# Shaping a minibinder for a cytochrome P460 family protein

How do you cover two aromatic rings when their neighbours are charged and polar? That is the problem posed by this site on a cytochrome P460 family protein from Sulfurimonas. A tryptophan and a phenylalanine follow one another on a strand, offering broad nonpolar faces. The same site holds an arginine, an aspartate and exposed backbone groups, which generally need new partners if a binder pushes their water away.

The target sequence: MNSKLLLISLLFTLLYSKHEDGASAEKFVFPKWKSMNLLNKELLNSIDHNSFVDIYVNDIAKSAYINKNNKLPEGSIILKPLYPERKRENLARLVIMMKMKDGYDSENENWWYGVYDKTGTNGWFEGKIDSCINCHEHMWSTDYLFSESVINKINTQ

The starting minibinder, 84 residues long: MARKARIIVEAPEDYDKGEVERAAVEQLRKKYPELEEFDVIVMPDGKHPGRYDVYLLDVLKYDPKAEQLRDGEVIDVVRLPRRR

Folding the sequences together gives this model.
Amino acid sequence: MNSKLLLISLLFTLLYSKHEDGASAEKFVFPKWKSMNLLNKELLNSIDHNSFVDIYVNDIAKSAYINKNNKLPEGSIILKPLYPERKRENLARLVIMMKMKDGYDSENENWWYGVYDKTGTNGWFEGKIDSCINCHEHMWSTDYLFSESVINKINTQ
Amino acid sequence: MARKARIIVEAPEDYDKGEVERAAVEQLRKKYPELEEFDVIVMPDGKHPGRYDVYLLDVLKYDPKAEQLRDGEVIDVVRLPRRR
């Protein structure tokens, strides 16, 4: 009487809902990034982000990032606050990479990307962001991360 | 509620992101001549070298009448000249 038509309509609605920007299914909770592991002493100049940055990593990511591994574990978080000048003032934005489970985006190492306001409450871009992927894919040998360059810079501080 | 508008900037390879940003902001000043500050993000289009998406963040803050804009809707296209 009612089940087949309702099921088809529900599936159809879910498929169209996946087309919308701004992932809405599960609510992402922005990490308390200031309590994560800060890797650099002095701000780094990130030309690609046109900003000075810190590199924060969670405990899951820390060893694999520092050792420049070619694959970080699921749940790894890399987070960069972006500053306009080489001082930790006037935070402009937060950018984040999070390693998702196998199958999320197997062609691009299963990274989820986020661009957030300075409070972490408004996500301007989330998920499989082409501009992020297209730059980071050049670092395929270090899991789409600039870990080799970053660690070299940190070692000269 | 938070919505982005997009300006496409086509730039020869001798322009950097800062120059692309300034070009987009100049177009925004033409559209909103009473405003001087715009919160923008420059994103290279990875499939088209020399093409950038410049997003005006929170467009309703600048143009409350833009309620019909879809998030990320293109509102302008800028083509920068070659410098030789």

All the structures and binding effects described here are computed, and none is measured.

In the starting model, the binder reaches the target's W124, F125 and R93 mainly from three strands, helped by loop residues, while its first helix touches the target's D48. Each variant changes one or more binder residues in the running best and is then compared with it.

## 1. What does L to Y at position 57 do?

The binder's L57, on the third strand, rests against the target's W124. Tyrosine here is predicted to destabilize the complex severely, so the starting design remains the running best. The variant has no reliable bound arrangement from which to read contacts. One possibility is that a large, rigid ring cannot fit the space that leucine fills.

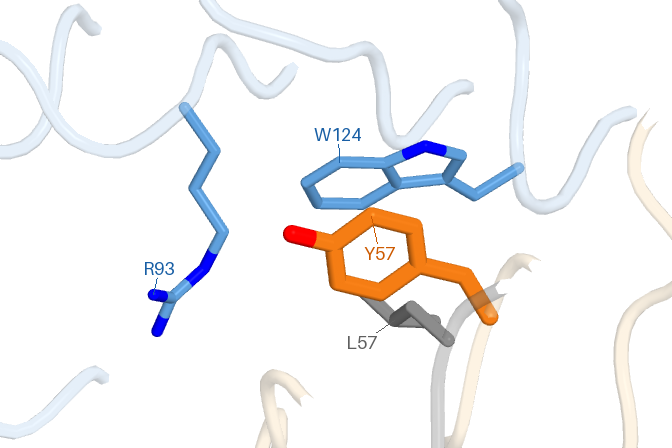
L to Y at binder position 57, with the old side chain in gray, the new one in orange and the target's R93 and W124 in blue. Dashes in these pictures mark polar contacts in a single prediction; the text follows the consensus of the predictions, so the two can differ.

## 2. How does K to M at position 17 fare?

On the binder's first helix, K17 donates a hydrogen bond to the backbone of the target's D48. With methionine the modelled interaction gets stronger, and this variant becomes the running best.

M17 lies against D48, and one helical turn away the binder's E21 gains a hydrogen bond to the target's N50. Methionine offers similar reach without a charge that is costly to pull out of water, which may let the helix settle more comfortably.

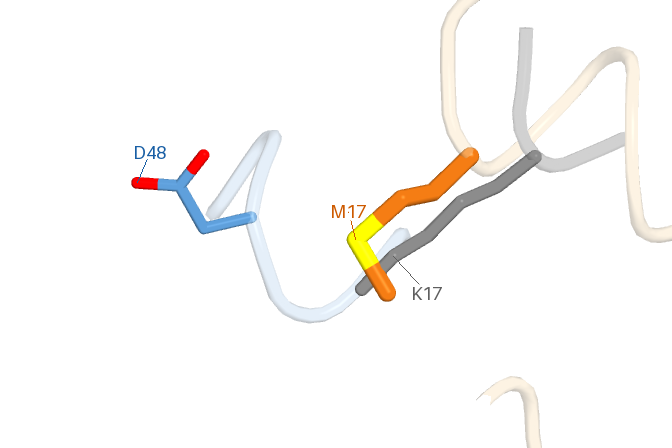
K to M at binder position 17, beside the target's D48.

## 3. What follows from I to Q at position 41?

In the running best, I41 on the second strand touches the target's R93 and V115. Glutamine leaves predicted binding about the same and is not kept.

Q41 forms a hydrogen bond to R93, while the binder's L57 and D58 pick up contacts with the target's R93 and W124, respectively. These gains may simply offset the loss of isoleucine's nonpolar packing.

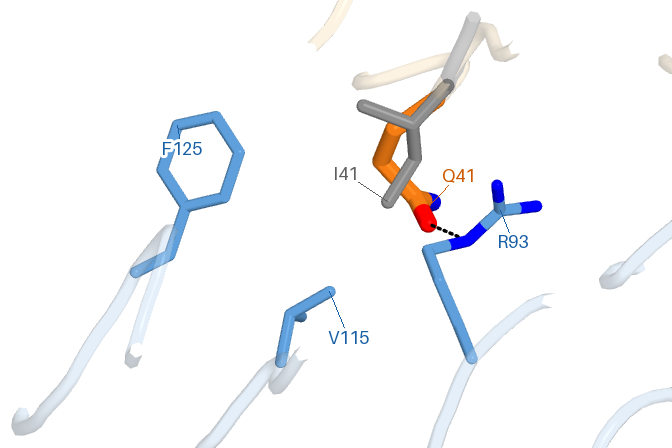
I to Q at binder position 41, with the target's R93, V115 and F125.

## 4. What is the effect of E to V at position 21?

The binder's E21 links the first helix to the target's N50 through a hydrogen bond. Valine is computed to be unfavorable, so glutamate stays. V21 makes no lasting contact with the target. The lost bond is the likely cause, though valine's general reluctance to sit in a helix could contribute.

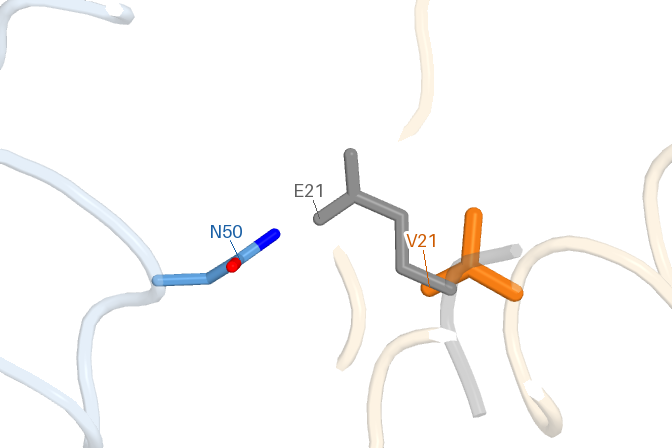
E to V at binder position 21, near the target's N50.

## 5. What happens with A to P at position 2, I to Q at position 41 and V to P at position 59?

The binder's A2, in the opening loop, only grazes the target's W124. Its I41 meets the target's R93 and V115, and V59, in another loop, has no regular partner on the target. Together the changes are predicted to boost binding, and all three enter the running best.

P2 now sits against W124, and the binder's M1 reaches the target's G123. Q41 hydrogen bonds to R93 while touching the target's V115 and F125. P59 stays out of contact. Proline restricts the backbone and may steady these loops. Since glutamine alone makes little difference, at least one proline seems to be involved, but no single change can take the credit.

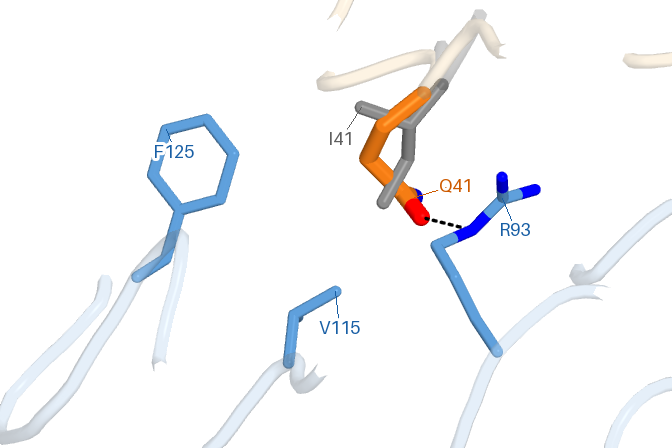
I to Q at binder position 41 in this combined variant, with the target's R93, V115 and F125.

## 6. How does the complex respond to L to F at position 57?

L57 on the binder's third strand still leans on the target's W124. With phenylalanine the modelled interaction gets much weaker, and leucine is retained. The binder can no longer be placed with confidence. Phenylalanine lacks tyrosine's hydroxyl yet shares its outcome, which points to the ring's bulk or shape as the trouble.

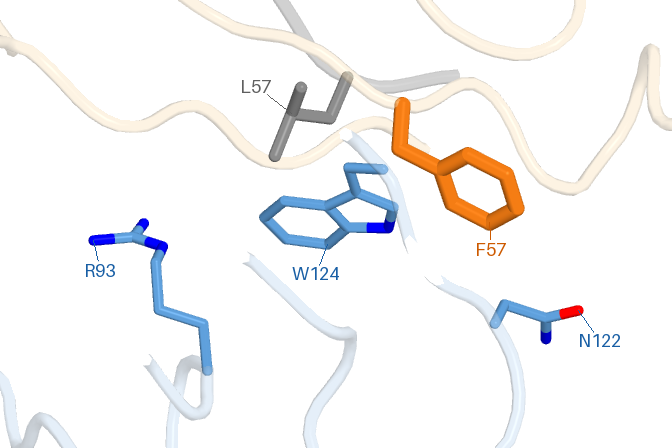
L to F at binder position 57, with the target's R93, N122 and W124.

## 7. What does V to F at position 40 do?

The binder's V40, on the second strand, uses its backbone to hydrogen bond with the target's R93. Phenylalanine is predicted to diminish binding and is dropped.

The backbone bond survives, and the binder's P2 adds a contact with the target's N122, so the contacts do not explain the decline. Valine's compact, branched shape may suit the binder's own strand better.

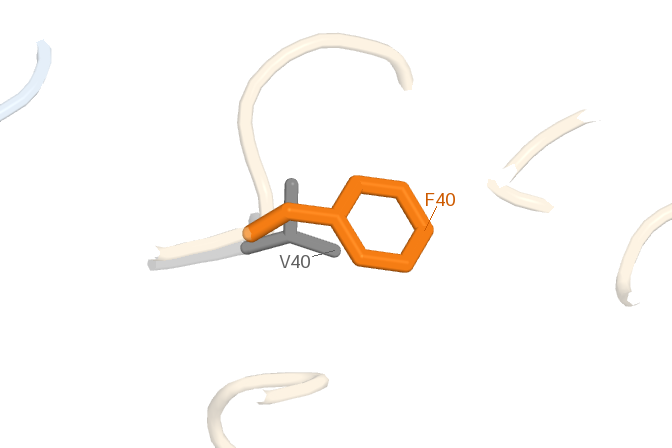
V to F at binder position 40, with no target residue near enough to draw.

## 8. How does M to V at position 43 fare?

M43 extends from the binder's second strand to the target's F125 and S131. Shortening it to valine is computed to be highly unfavorable, and the running best stands. No dependable docked structure emerges. Methionine is long and flexible, and valine, although also nonpolar, probably cannot span the same gap.

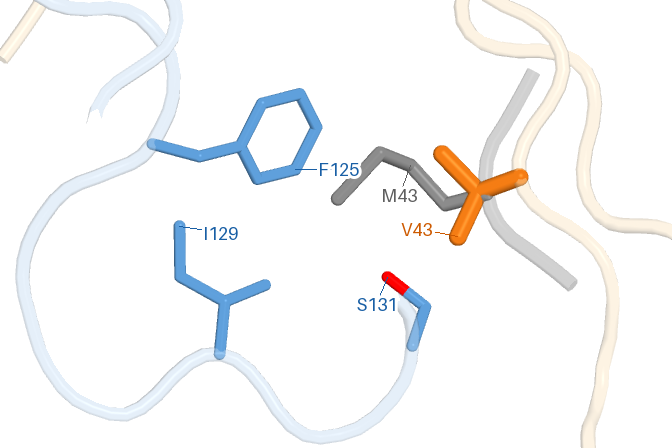
M to V at binder position 43, with the target's F125, I129 and S131.

## 9. What comes of K to Y at position 4, Q to E at position 68 and R to P at position 70?

K4, on the binder's first strand, lies along the target's W124 and F125 and hydrogen bonds to the W124 backbone. The binder's Q68, in the second helix, and R70, in a loop, have no persistent target contacts. The set is predicted to destabilize the complex greatly and is discarded.

Y4 touches only F125. The binder's M1 and P2 lose W124, and M1 also loses the target's G123, while E68 and P70 remain uninvolved. Losing lysine's hold on W124 is a plausible cause, but the other two changes could be disturbing the fold.

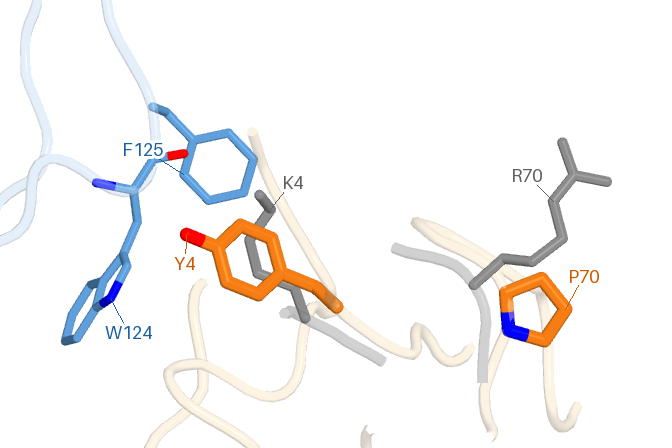
K to Y at binder position 4 and R to P at position 70, with the target's W124 and F125.

## 10. What is the effect of K to E at position 65?

K65 sits on the binder's second helix without engaging the target. Reversing its charge leaves the modelled interaction essentially unchanged, and the change is not adopted. E65 finds no partner on the target either, which suggests that charge here matters little to the interface.

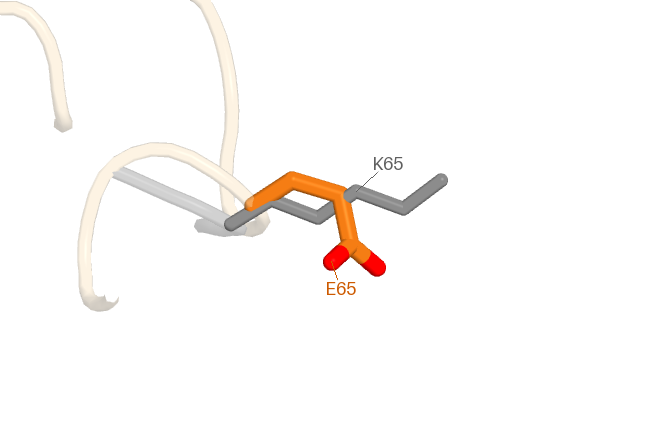
K to E at binder position 65, with no target residue within drawing range.

## 11. What follows from E to K at position 36?

The binder's E36 is a loop residue with no stable target contact. Lysine is computed to be roughly neutral, so the running best keeps glutamate. K36 likewise makes no lasting contact, and probably lies too far from the target for its charge to count.

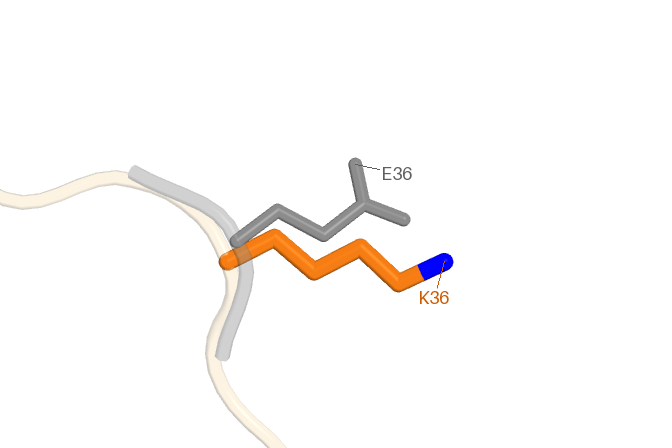
E to K at binder position 36, with no target residue close enough to show.

## 12. How does the complex respond to V to R at position 40?

The binder's V40 meets the target only through its backbone hydrogen bond to R93. Arginine is predicted to diminish binding sharply, and valine stays.

The backbone bond again persists, but the binder's D39 loses its salt bridge to R93, and its M1 leaves the target's W124. The new arginine may repel R93 or compete for D39. Both replacements at position 40 are bulkier than valine, and the added charge could explain why this one costs more.

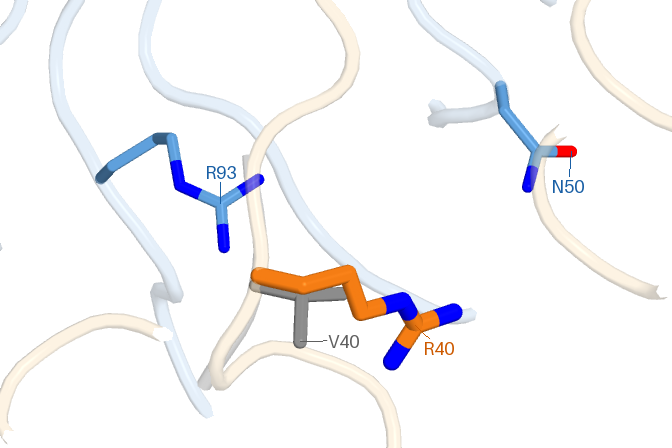
V to R at binder position 40, with the target's N50 and R93.

## 13. What does Y to V at position 55 do?

Y55, on the binder's third strand, presses against the target's F125. The modelled interaction gets far weaker with valine, and the change is set aside. The prediction gives no trustworthy placement for this variant. A small branched side chain presumably cannot supply the broad surface that tyrosine presents to F125.

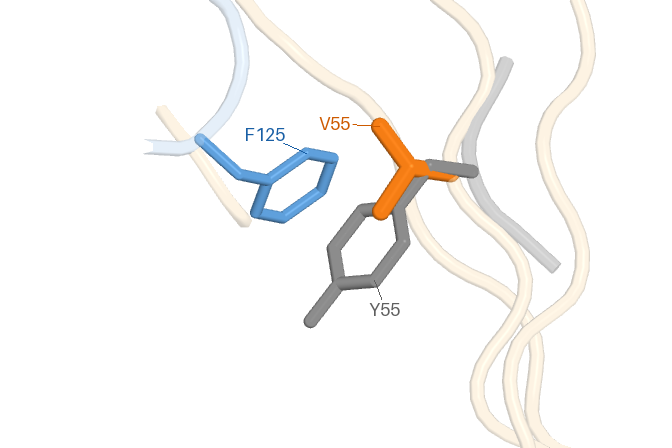
Y to V at binder position 55, with the variant laid onto the earlier design's pose beside the target's F125.

## 14. How does D to L at position 63 fare?

D63 lies in a binder loop and makes no consistent contact with the target. Leucine is predicted to stabilize the complex, making this variant the running best.

L63 does not engage the target either, but contacts shift elsewhere. The binder's R3 now hydrogen bonds to the backbone of the target's G123 and rests on W124, taking over from the binder's M1 and P2. The binder's D39 also adds packing against the target's R93. The effect appears indirect, and the contacts do not show how it travels from position 63.

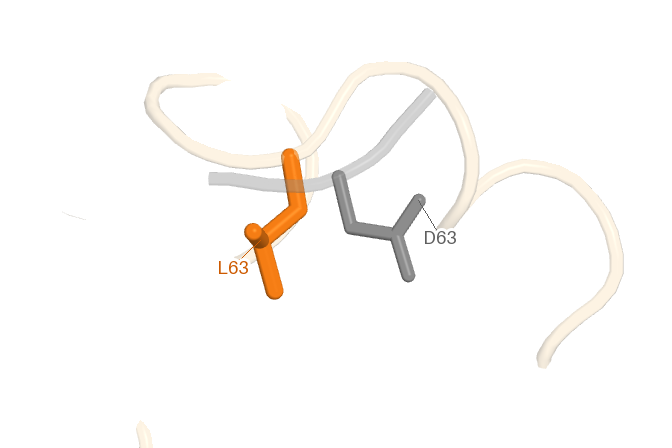
D to L at binder position 63, with no target residue near enough to draw.

## 15. What happens with D to L at position 39, L to I at position 57 and D to I at position 58?

On the binder's second strand, D39 lies against the target's R93 and forms a salt bridge with it. The binder's L57 touches both R93 and the target's W124, and D58, in the following loop, also touches W124. The combination is computed to be strongly unfavorable, and none of it is carried forward.

The variant's position on the target is too uncertain to assign contacts. Removing the charge partner of R93 could be costly, as could reshaping the surface beside W124, but these effects cannot be separated.

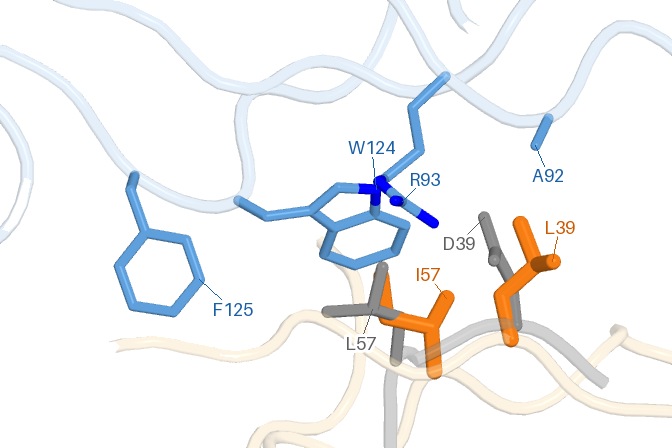
L to I at binder position 57 and D to L at position 39, with the variant laid onto the earlier design's pose near the target's A92, R93, W124 and F125.

## 16. What do K to Y at position 4, Q to E at position 68 and R to P at position 70 do alongside L63?

These are the changes of variant 9, now made in a binder whose R3 also touches the target's W124. The binder's K4 still bonds to the W124 backbone and contacts both W124 and the target's F125, while its Q68 and R70 have no settled target partners. The set is predicted to diminish binding greatly, and the running best is unchanged.

Y4 again keeps only F125, and E68 and P70 gain nothing. The binder's D39 loses its packing against the target's R93, and its Q41 parts from the target's V115. The repeat fits an important role for K4, although that change is never tested alone.

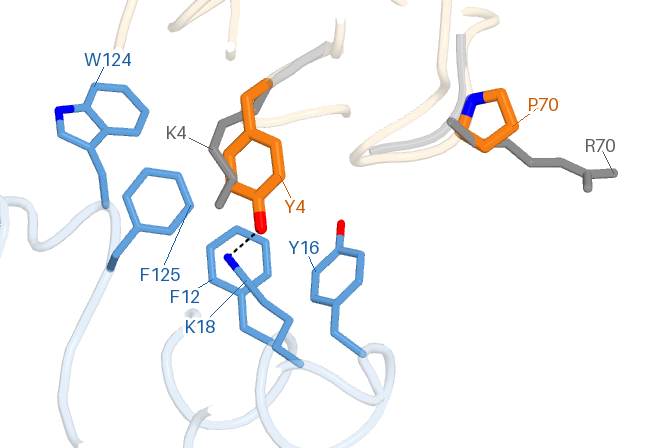
K to Y at binder position 4 and R to P at position 70, with the old binder laid onto the new pose and target residues including W124 and F125.

## What this target wants from a binder

The best design overall comes from variant 14: MPRKARIIVEAPEDYDMGEVERAAVEQLRKKYPELEEFDVQVMPDGKHPGRYDVYLLDPLKYLPKAEQLRDGEVIDVVRLPRRR

It carries A to P at position 2, K to M at position 17, I to Q at position 41, V to P at position 59 and D to L at position 63. Its modelled interaction is far stronger than that of the starting design, and its interface is predicted with confidence.

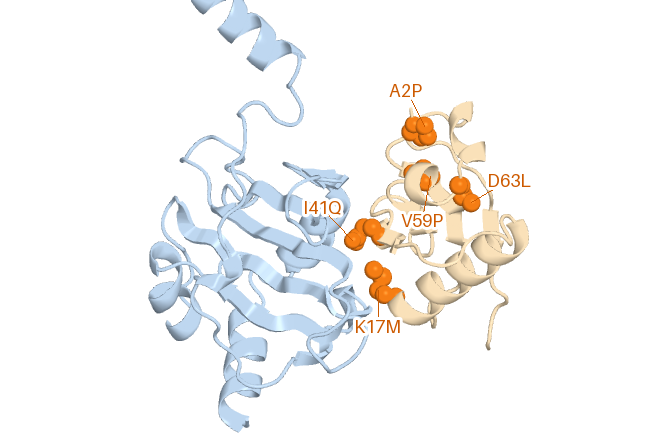
The whole final complex, with the target in pale blue, the binder in pale orange and the side chains that differ from the start as orange spheres.

The predictions favor closely fitted cover for the target's W124 and F125. On the binder, that means leucine at position 57, a long, flexible methionine at 43 and an aromatic ring at 55. The binder's R3 and K4 appear to suit this mixed surface because they can lie against the rings while hydrogen bonding to the target's backbone.

Around the target's R93, the favored design offers an acidic side chain at position 39, a backbone hydrogen bond from a compact valine at 40, and glutamine at 41, which on its own does about as well as isoleucine. On the binder's first helix, the predictions prefer uncharged methionine at 17 against the target's D48, and glutamate at 21 to hydrogen bond with the target's N50.

They argue against aromatic rings at position 57, a short side chain like valine at 21, 43 or 55, and bulk at 40, especially with a positive charge. Replacing the binder's K4 or D39 also looks risky, though that evidence comes only from combined changes. Away from the interface, charge reversals at 36 and 65 make little difference, yet leucine at 63 is favored, so a position can matter without touching the target.